# Designing a minibinder against a B box-type domain-containing protein

The target, from Panicoideae, possibly one domain of a longer protein: MDVDDDDVFGAYCSVQRALLHCSQHGARLCLRCDVRVHAAAPGHERAPLCYGCQAAPADEHCGDLQALLGAPCARLAGCEHHTRRPARAFTGIPEPAELTRIL

The starting binder, 94 residues long: SLNMSVEELRELIREAEDYLKNKGSKLSKSEREALKKKVEILKKLVEVRERFENGEISYSEFKRLRRELNAEMEKYGGKGGYVYLHERNYFPNQ

The site spans the target's acidic D5 and D6, a loop from Y12 to R17, a helix bearing R32 and R36, a largely nonpolar patch around L20, P48 and F90, and the tail ending at L103. All structures and binding outcomes here are computed, not measured.

Mutations are always in the binder, and target residues are marked as such. Each design is compared with the parent sequence, the best one so far.

## Design 1: K38→H, F62→W, E74→R, F91→Y

Is binding better after these mutations, or not?

Prediction: Not. It's worse, and no reliable complex emerges. In the parent, K38 hydrogen-bonds to the backbone of target L103, F62 grazes target S14, E74 pairs with target R17, and F91 rests on target P48. R74 would put like charges together, a plausible but untested cause.

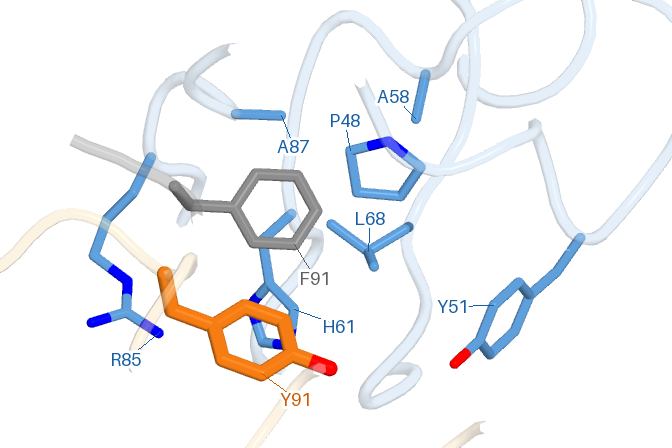
F91→Y near target P48, Y51 and H61, with the old side chain gray, the new one orange and target residues blue. Only one of the repeated predictions is pictured each time, with dashes for its possible hydrogen bonds; the text counts only contacts that most of the models share.

## Design 2: N70→Y, P92→D

How does this variant fare against the parent sequence?

Prediction: It fares worse, with an uncertain pose. N70 lies against target F9 and bonds to the backbone of target V15, while P92 touches target R88. Tyrosine may crowd the first site, or losing proline may loosen the binder's tail.

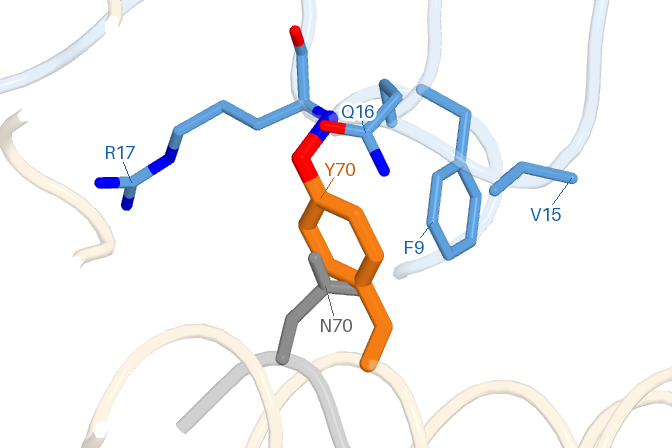
N70→Y beside target F9, V15, Q16 and R17.

## Design 3: L45→K, R49→K, N70→D

Better binder, worse binder, or equivalent?

Prediction: A far better binder, and the new parent. L45 only packs on target V15; K45 keeps that contact and adds hydrogen bonds to target Q16 and the V15 backbone. K49 preserves arginine's bond to the backbone of target C13. D70 trades its bond to the target V15 backbone for a salt bridge with target R17.

Lysine suits such a loop, since its carbon chain can cover a valine while its tip reaches backbone oxygens. The credit, however, belongs to the set.

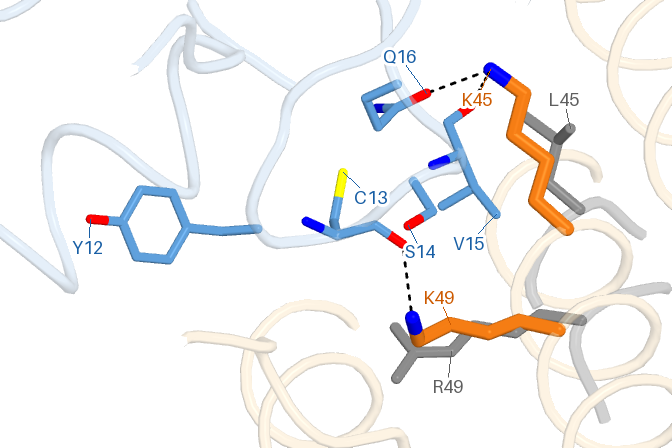
R49→K and L45→K along target Y12 to Q16.

## Design 4: L2→F, V39→E, R67→L, E87→Q

Do these mutations improve binding?

Prediction: No. It's far worse, and the binder cannot be placed with confidence. In the parent, L2 packs on target Y12, V39 brushes target L103, R67 pairs with target D5, and E87 has no steady partner. A charge at nonpolar position 39 could be costly, but no mutation is isolated.

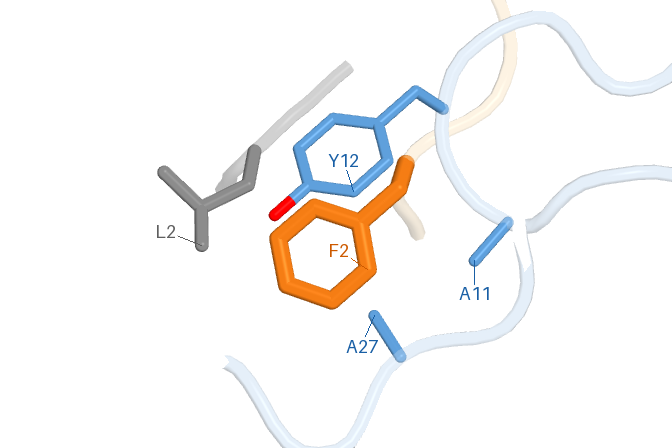
L2→F, overlaid on the parent's pose, near target A11, Y12 and A27.

## Design 5: Y59→F

How does this variant compare with its parent?

Prediction: It fares far worse, with no dependable pose. Y59, in helix 3, hydrogen-bonds to target D6. Phenylalanine keeps the ring and removes only the hydroxyl, which suggests that this bond helps anchor the binder.

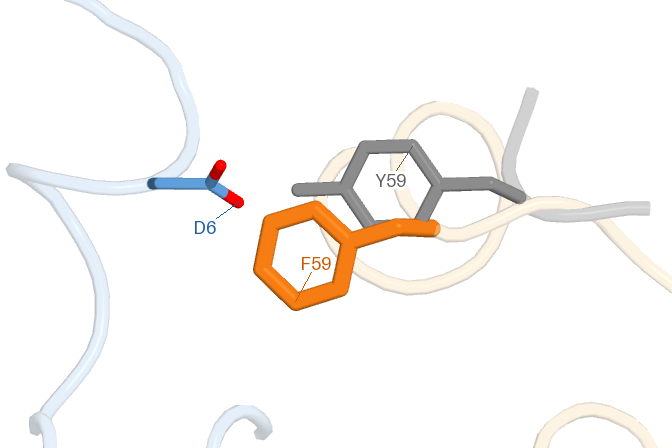
Y59→F, overlaid on the parent's pose, beside target D6.

## Design 6: L2→P

Is this binder better, worse, or equivalent?

Prediction: Equivalent, so the parent stays. Proline packs on target Y12 as leucine does, so this loop contact apparently does not require leucine.

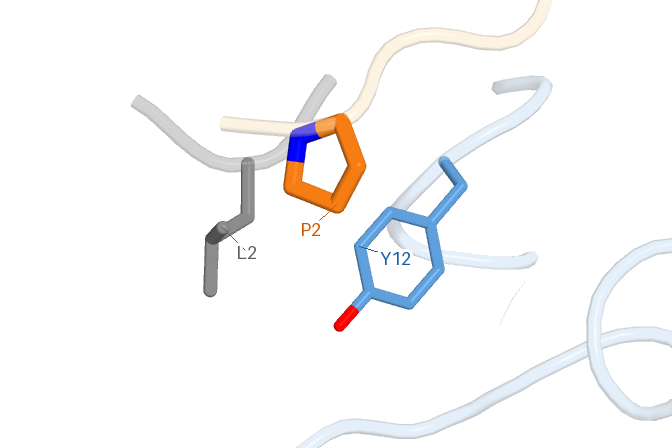
L2→P against target Y12.

## Design 7: L12→M, L35→F, K38→R, H86→Q

Is binding better with these changes, or not?

Prediction: Better, yes, and this becomes the parent. M12 keeps leucine's contact with target R32, and Q86 keeps histidine's hydrogen bond to target H61. At the target's tail, F35 extends packing from L103 to R101. R38 packs on target L103 and bonds to its backbone, where K38 had come to make only slight contact.

Binder L2 and N3 also gain backbone hydrogen bonds to target R36. A closer grip on both regions may explain the gain.

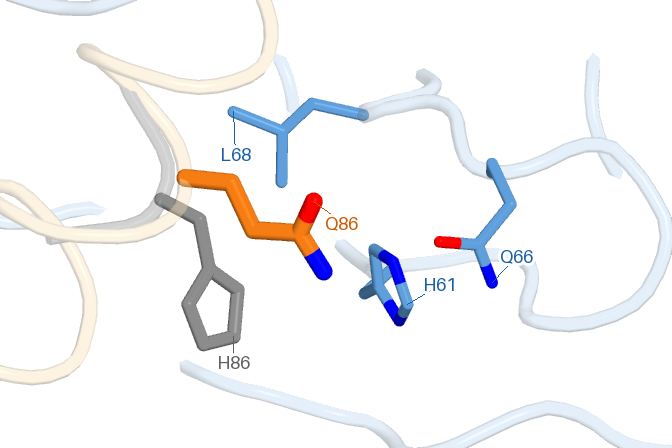
H86→Q near target H61, Q66 and L68.

## Design 8: M4→H, L9→R

How does this pair fare against the parent?

Prediction: It fares far worse, and no trustworthy pose is found. M4 nestles among target C13, R32, C33 and R36, with its backbone bonded to that of target Y12. L9 covers target V15. Both replacements bring polar groups to sites filled by nonpolar ones, and either could disrupt the fit.

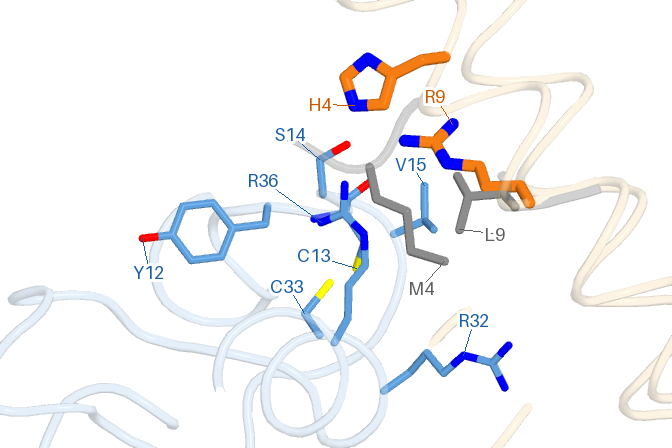
M4→H and L9→R, overlaid on the parent's pose, near target C13, V15, R32, C33 and R36.

## Design 9: Y19→K, K49→T, Y84→M

Do these give a better, worse, or equivalent binder?

Prediction: A far worse binder, with its placement unresolved. Y19 lies on target T100 and R101, and Y84 on target P94, E98 and I102, so both changes remove broad rings. Threonine is probably too short to make K49's bonds to target S14 and the C13 backbone. Any of these losses could matter.

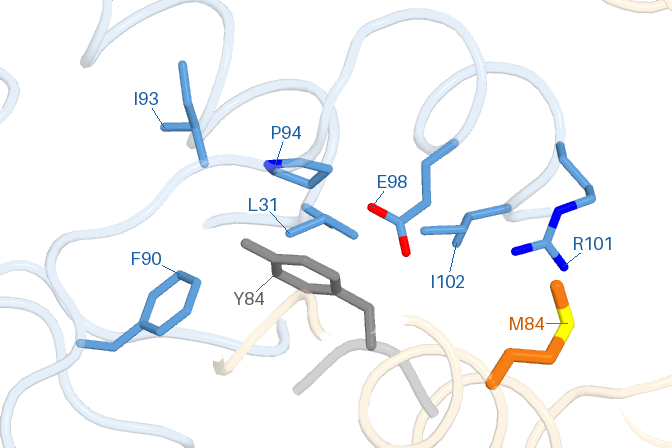
Y84→M, overlaid on the parent's pose, near target L31, F90, P94, E98 and I102.

## Design 10: E31→W, F35→L

Does binding improve here?

Prediction: Not better; about unchanged, and the parent stays. Unlike E31, W31 reaches the target, bonding to the backbone of R101. L35 still packs on target R101 and L103. Elsewhere, binder E74 loses its bond to target Y51 and binder Y82 its packing on target A67 and L68, perhaps offsetting the gain.

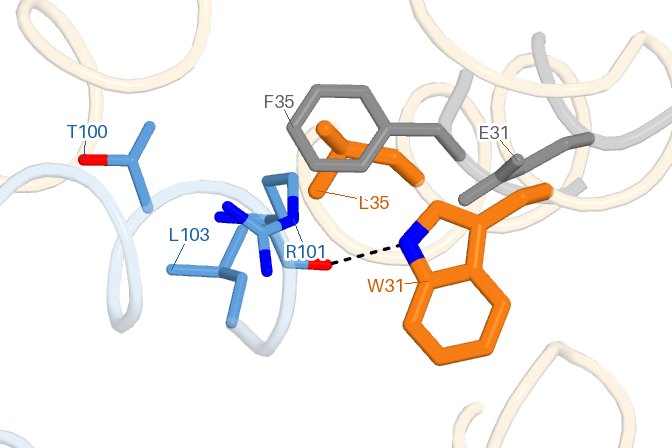
F35→L and E31→W beside target T100, R101 and L103.

## Design 11: L42→F, Y90→L

How does this variant fare?

Prediction: It fares better and becomes the parent. F42 keeps leucine's contact with target Q16 and also reaches target L103. L90 stays on target H61 but gives up tyrosine's contacts with target L68 and R85. Binder R38 and K45 lose hydrogen bonds to target L103 and Q16, respectively, so improved nonpolar fit is a likelier explanation than polar bonding.

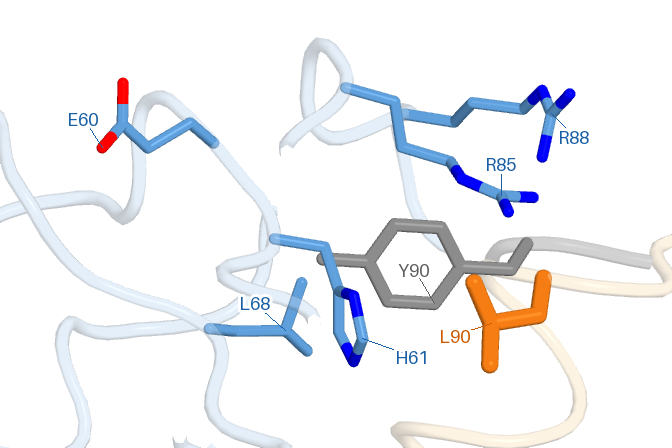
Y90→L near target H61, L68 and R85.

## Design 12: R38→E, Q86→D

Better, worse, or equivalent to the parent?

Prediction: A worse binder. E38 exchanges packing on target L103 for a salt bridge with target R101. The shorter D86 loses glutamine's bonds to target H61 and the A67 backbone, and finds no steady partner. The pose shifts, and binder L2 and N3 release target R36. The new charge pair seems insufficient compensation.

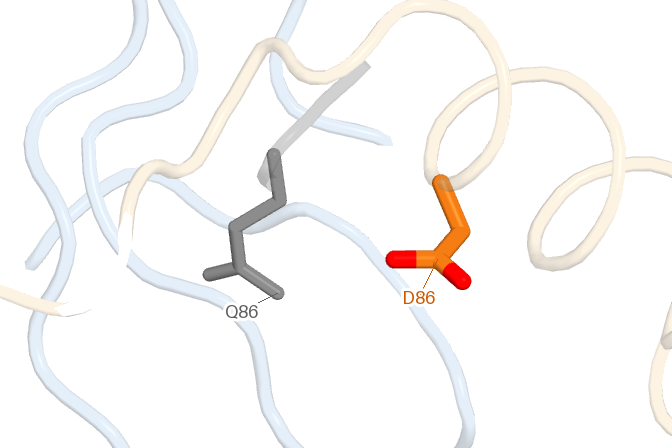
Q86→D, with the old binder overlaid on the new pose and no target residue close enough to draw.

## Design 13: K49→P, G78→M

Is binding better after this pair, or not?

Prediction: Not. It's worse. P49 still touches target V15 but cannot donate lysine's hydrogen bonds to target C13 and S14, and it may strain helix 2. G78 grazes target L103, whereas M78 makes no lasting contact. The bond from binder Y59 to target D6 also disappears.

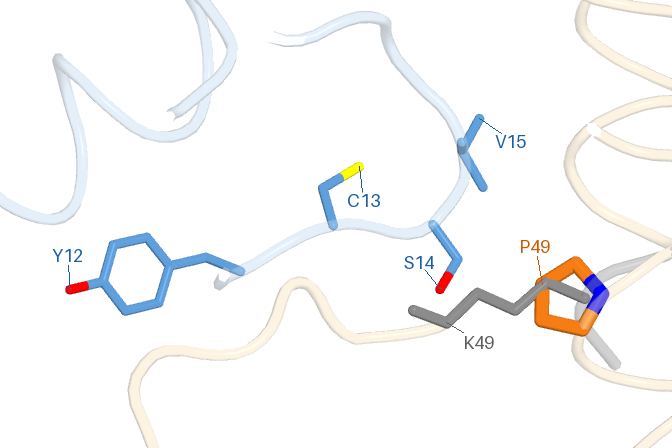
K49→P beside target C13, S14 and V15.

## Design 14: Y19→R, K49→L, K63→F, D70→L

How does this set compare with the parent?

Prediction: It fares far worse, leaving the binding mode unclear. Nonpolar side chains replace K49 at the target's C13 loop, K63 beside target D5, and D70 opposite target R17, probably leaving polar groups without partners. R19 would also put a positive charge where tyrosine bonds to target R101.

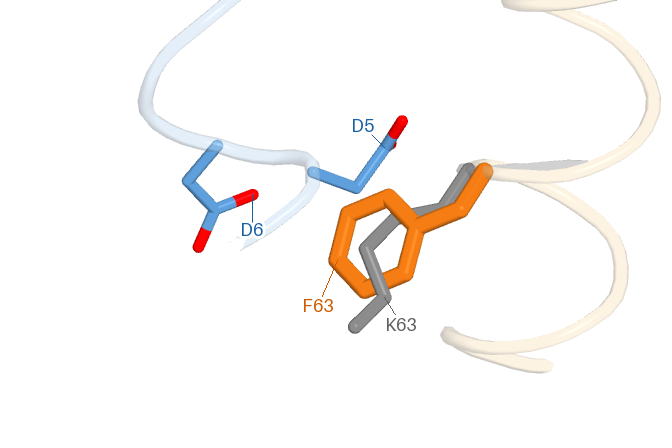
K63→F, overlaid on the parent's pose, near target D5 and D6.

## Design 15: L85→I

Does this make a better, worse, or equivalent binder?

Prediction: A better binder, and the new parent. Both side chains, in helix 4, pack on target L19, L20, P48 and F90, so their partners alone do not explain the gain. Isoleucine's branching may seat the helix differently. Elsewhere, binder R38 gains bonds to the backbone of target R101 and L103, and binder K79 to target Y51.

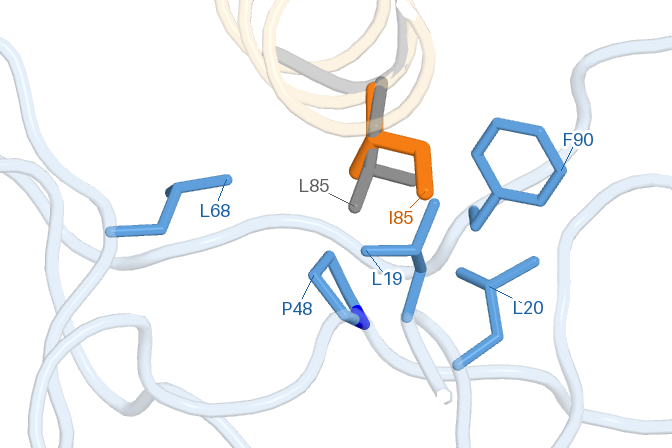
L85→I among target L19, L20, P48 and F90.

## Design 16: L2→K, R66→M, N89→Q, L90→Q

Is binding better with these mutations?

Prediction: Not better; about the same, so the parent stays. K2 keeps leucine's contacts and adds target H25. M66 loses arginine's salt bridges with target D5 and D6 but packs on target F9 and V15. Q89 keeps asparagine's bonds to target R88 while dropping those to target R85, and Q90 still touches target H61. Gains and losses may cancel.

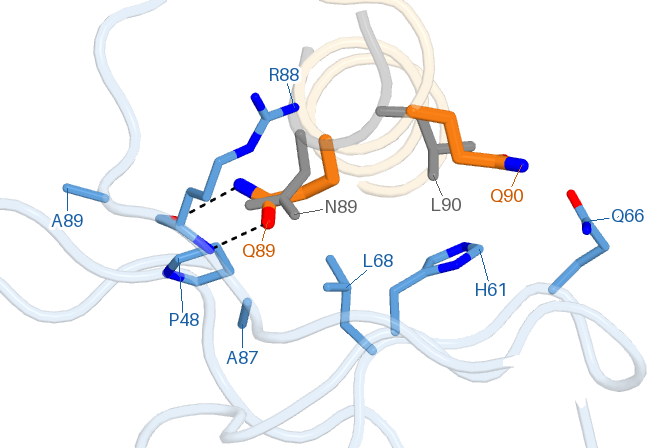
N89→Q and L90→Q near target H61, L68 and R88.

## Design 17: K23→R, F35→L, R67→N

How does this variant fare against the parent?

Prediction: It fares about equally, and the parent stays. R23 brushes target A97, where lysine had no steady contact. L35 only skims target T100 and R101, which F35 packs against. N67 loses arginine's bonds to target V3 and D5, while binder K63 gains a salt bridge with target D4, possibly compensating. Losing R67's charge pair is therefore unlikely to explain design 4 by itself.

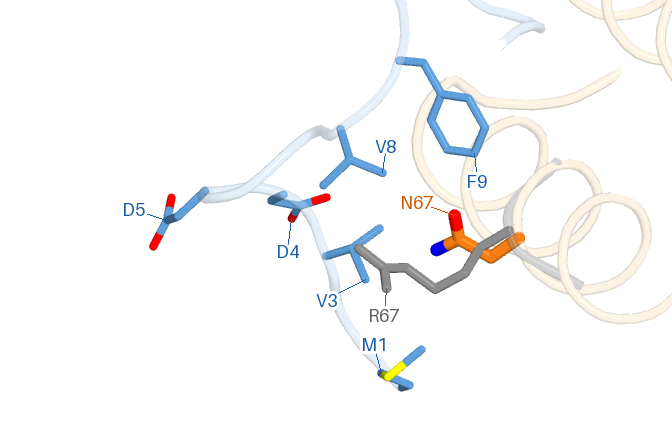
R67→N near target V3, D4, D5 and F9.

## What this target wants

The best design overall is design 15: SLNMSVEELREMIREAEDYLKNKGSKLSKSEREAFKKRVEIFKKKVEVKERFENGEISYSEFKRLRRELDAEMEKYGGKGGYVYIQERNLFPNQ

It carries the mutations of designs 3, 7, 11 and 15. Its modelled interface is confident, and it is predicted to bind far better than the start.

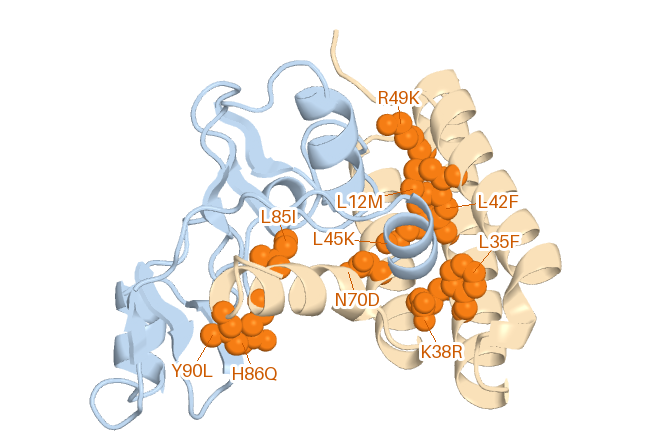
The final complex, with the target pale blue, the binder pale orange and side chains changed from the start as orange spheres.

The clearest preferences come from single mutations. The predictions favor tyrosine at binder position 59, with its hydroxyl on target D6, and isoleucine over leucine at 85, in the patch formed by target L19, L20, P48 and F90.

Grouped mutations give weaker evidence. They favor long, positive side chains at binder 45 and 49 for the target's C13 to Q16 loop, and acids at 70 and 74 facing target R17. They also favor nonpolar M4 and L9, aromatic Y19, F42 and Y84, R38 at the target's tail, and Q86 reaching target H61. Binder positions 2, 35, 66, 67 and 90 appear more tolerant.

The predictions argue against removing the Y59 hydroxyl and, less firmly, against stripping the hydrogen-bond donor from position 49, shortening Q86 to aspartate, putting polar groups at 4 and 9, or placing like charges opposite the target's arginines.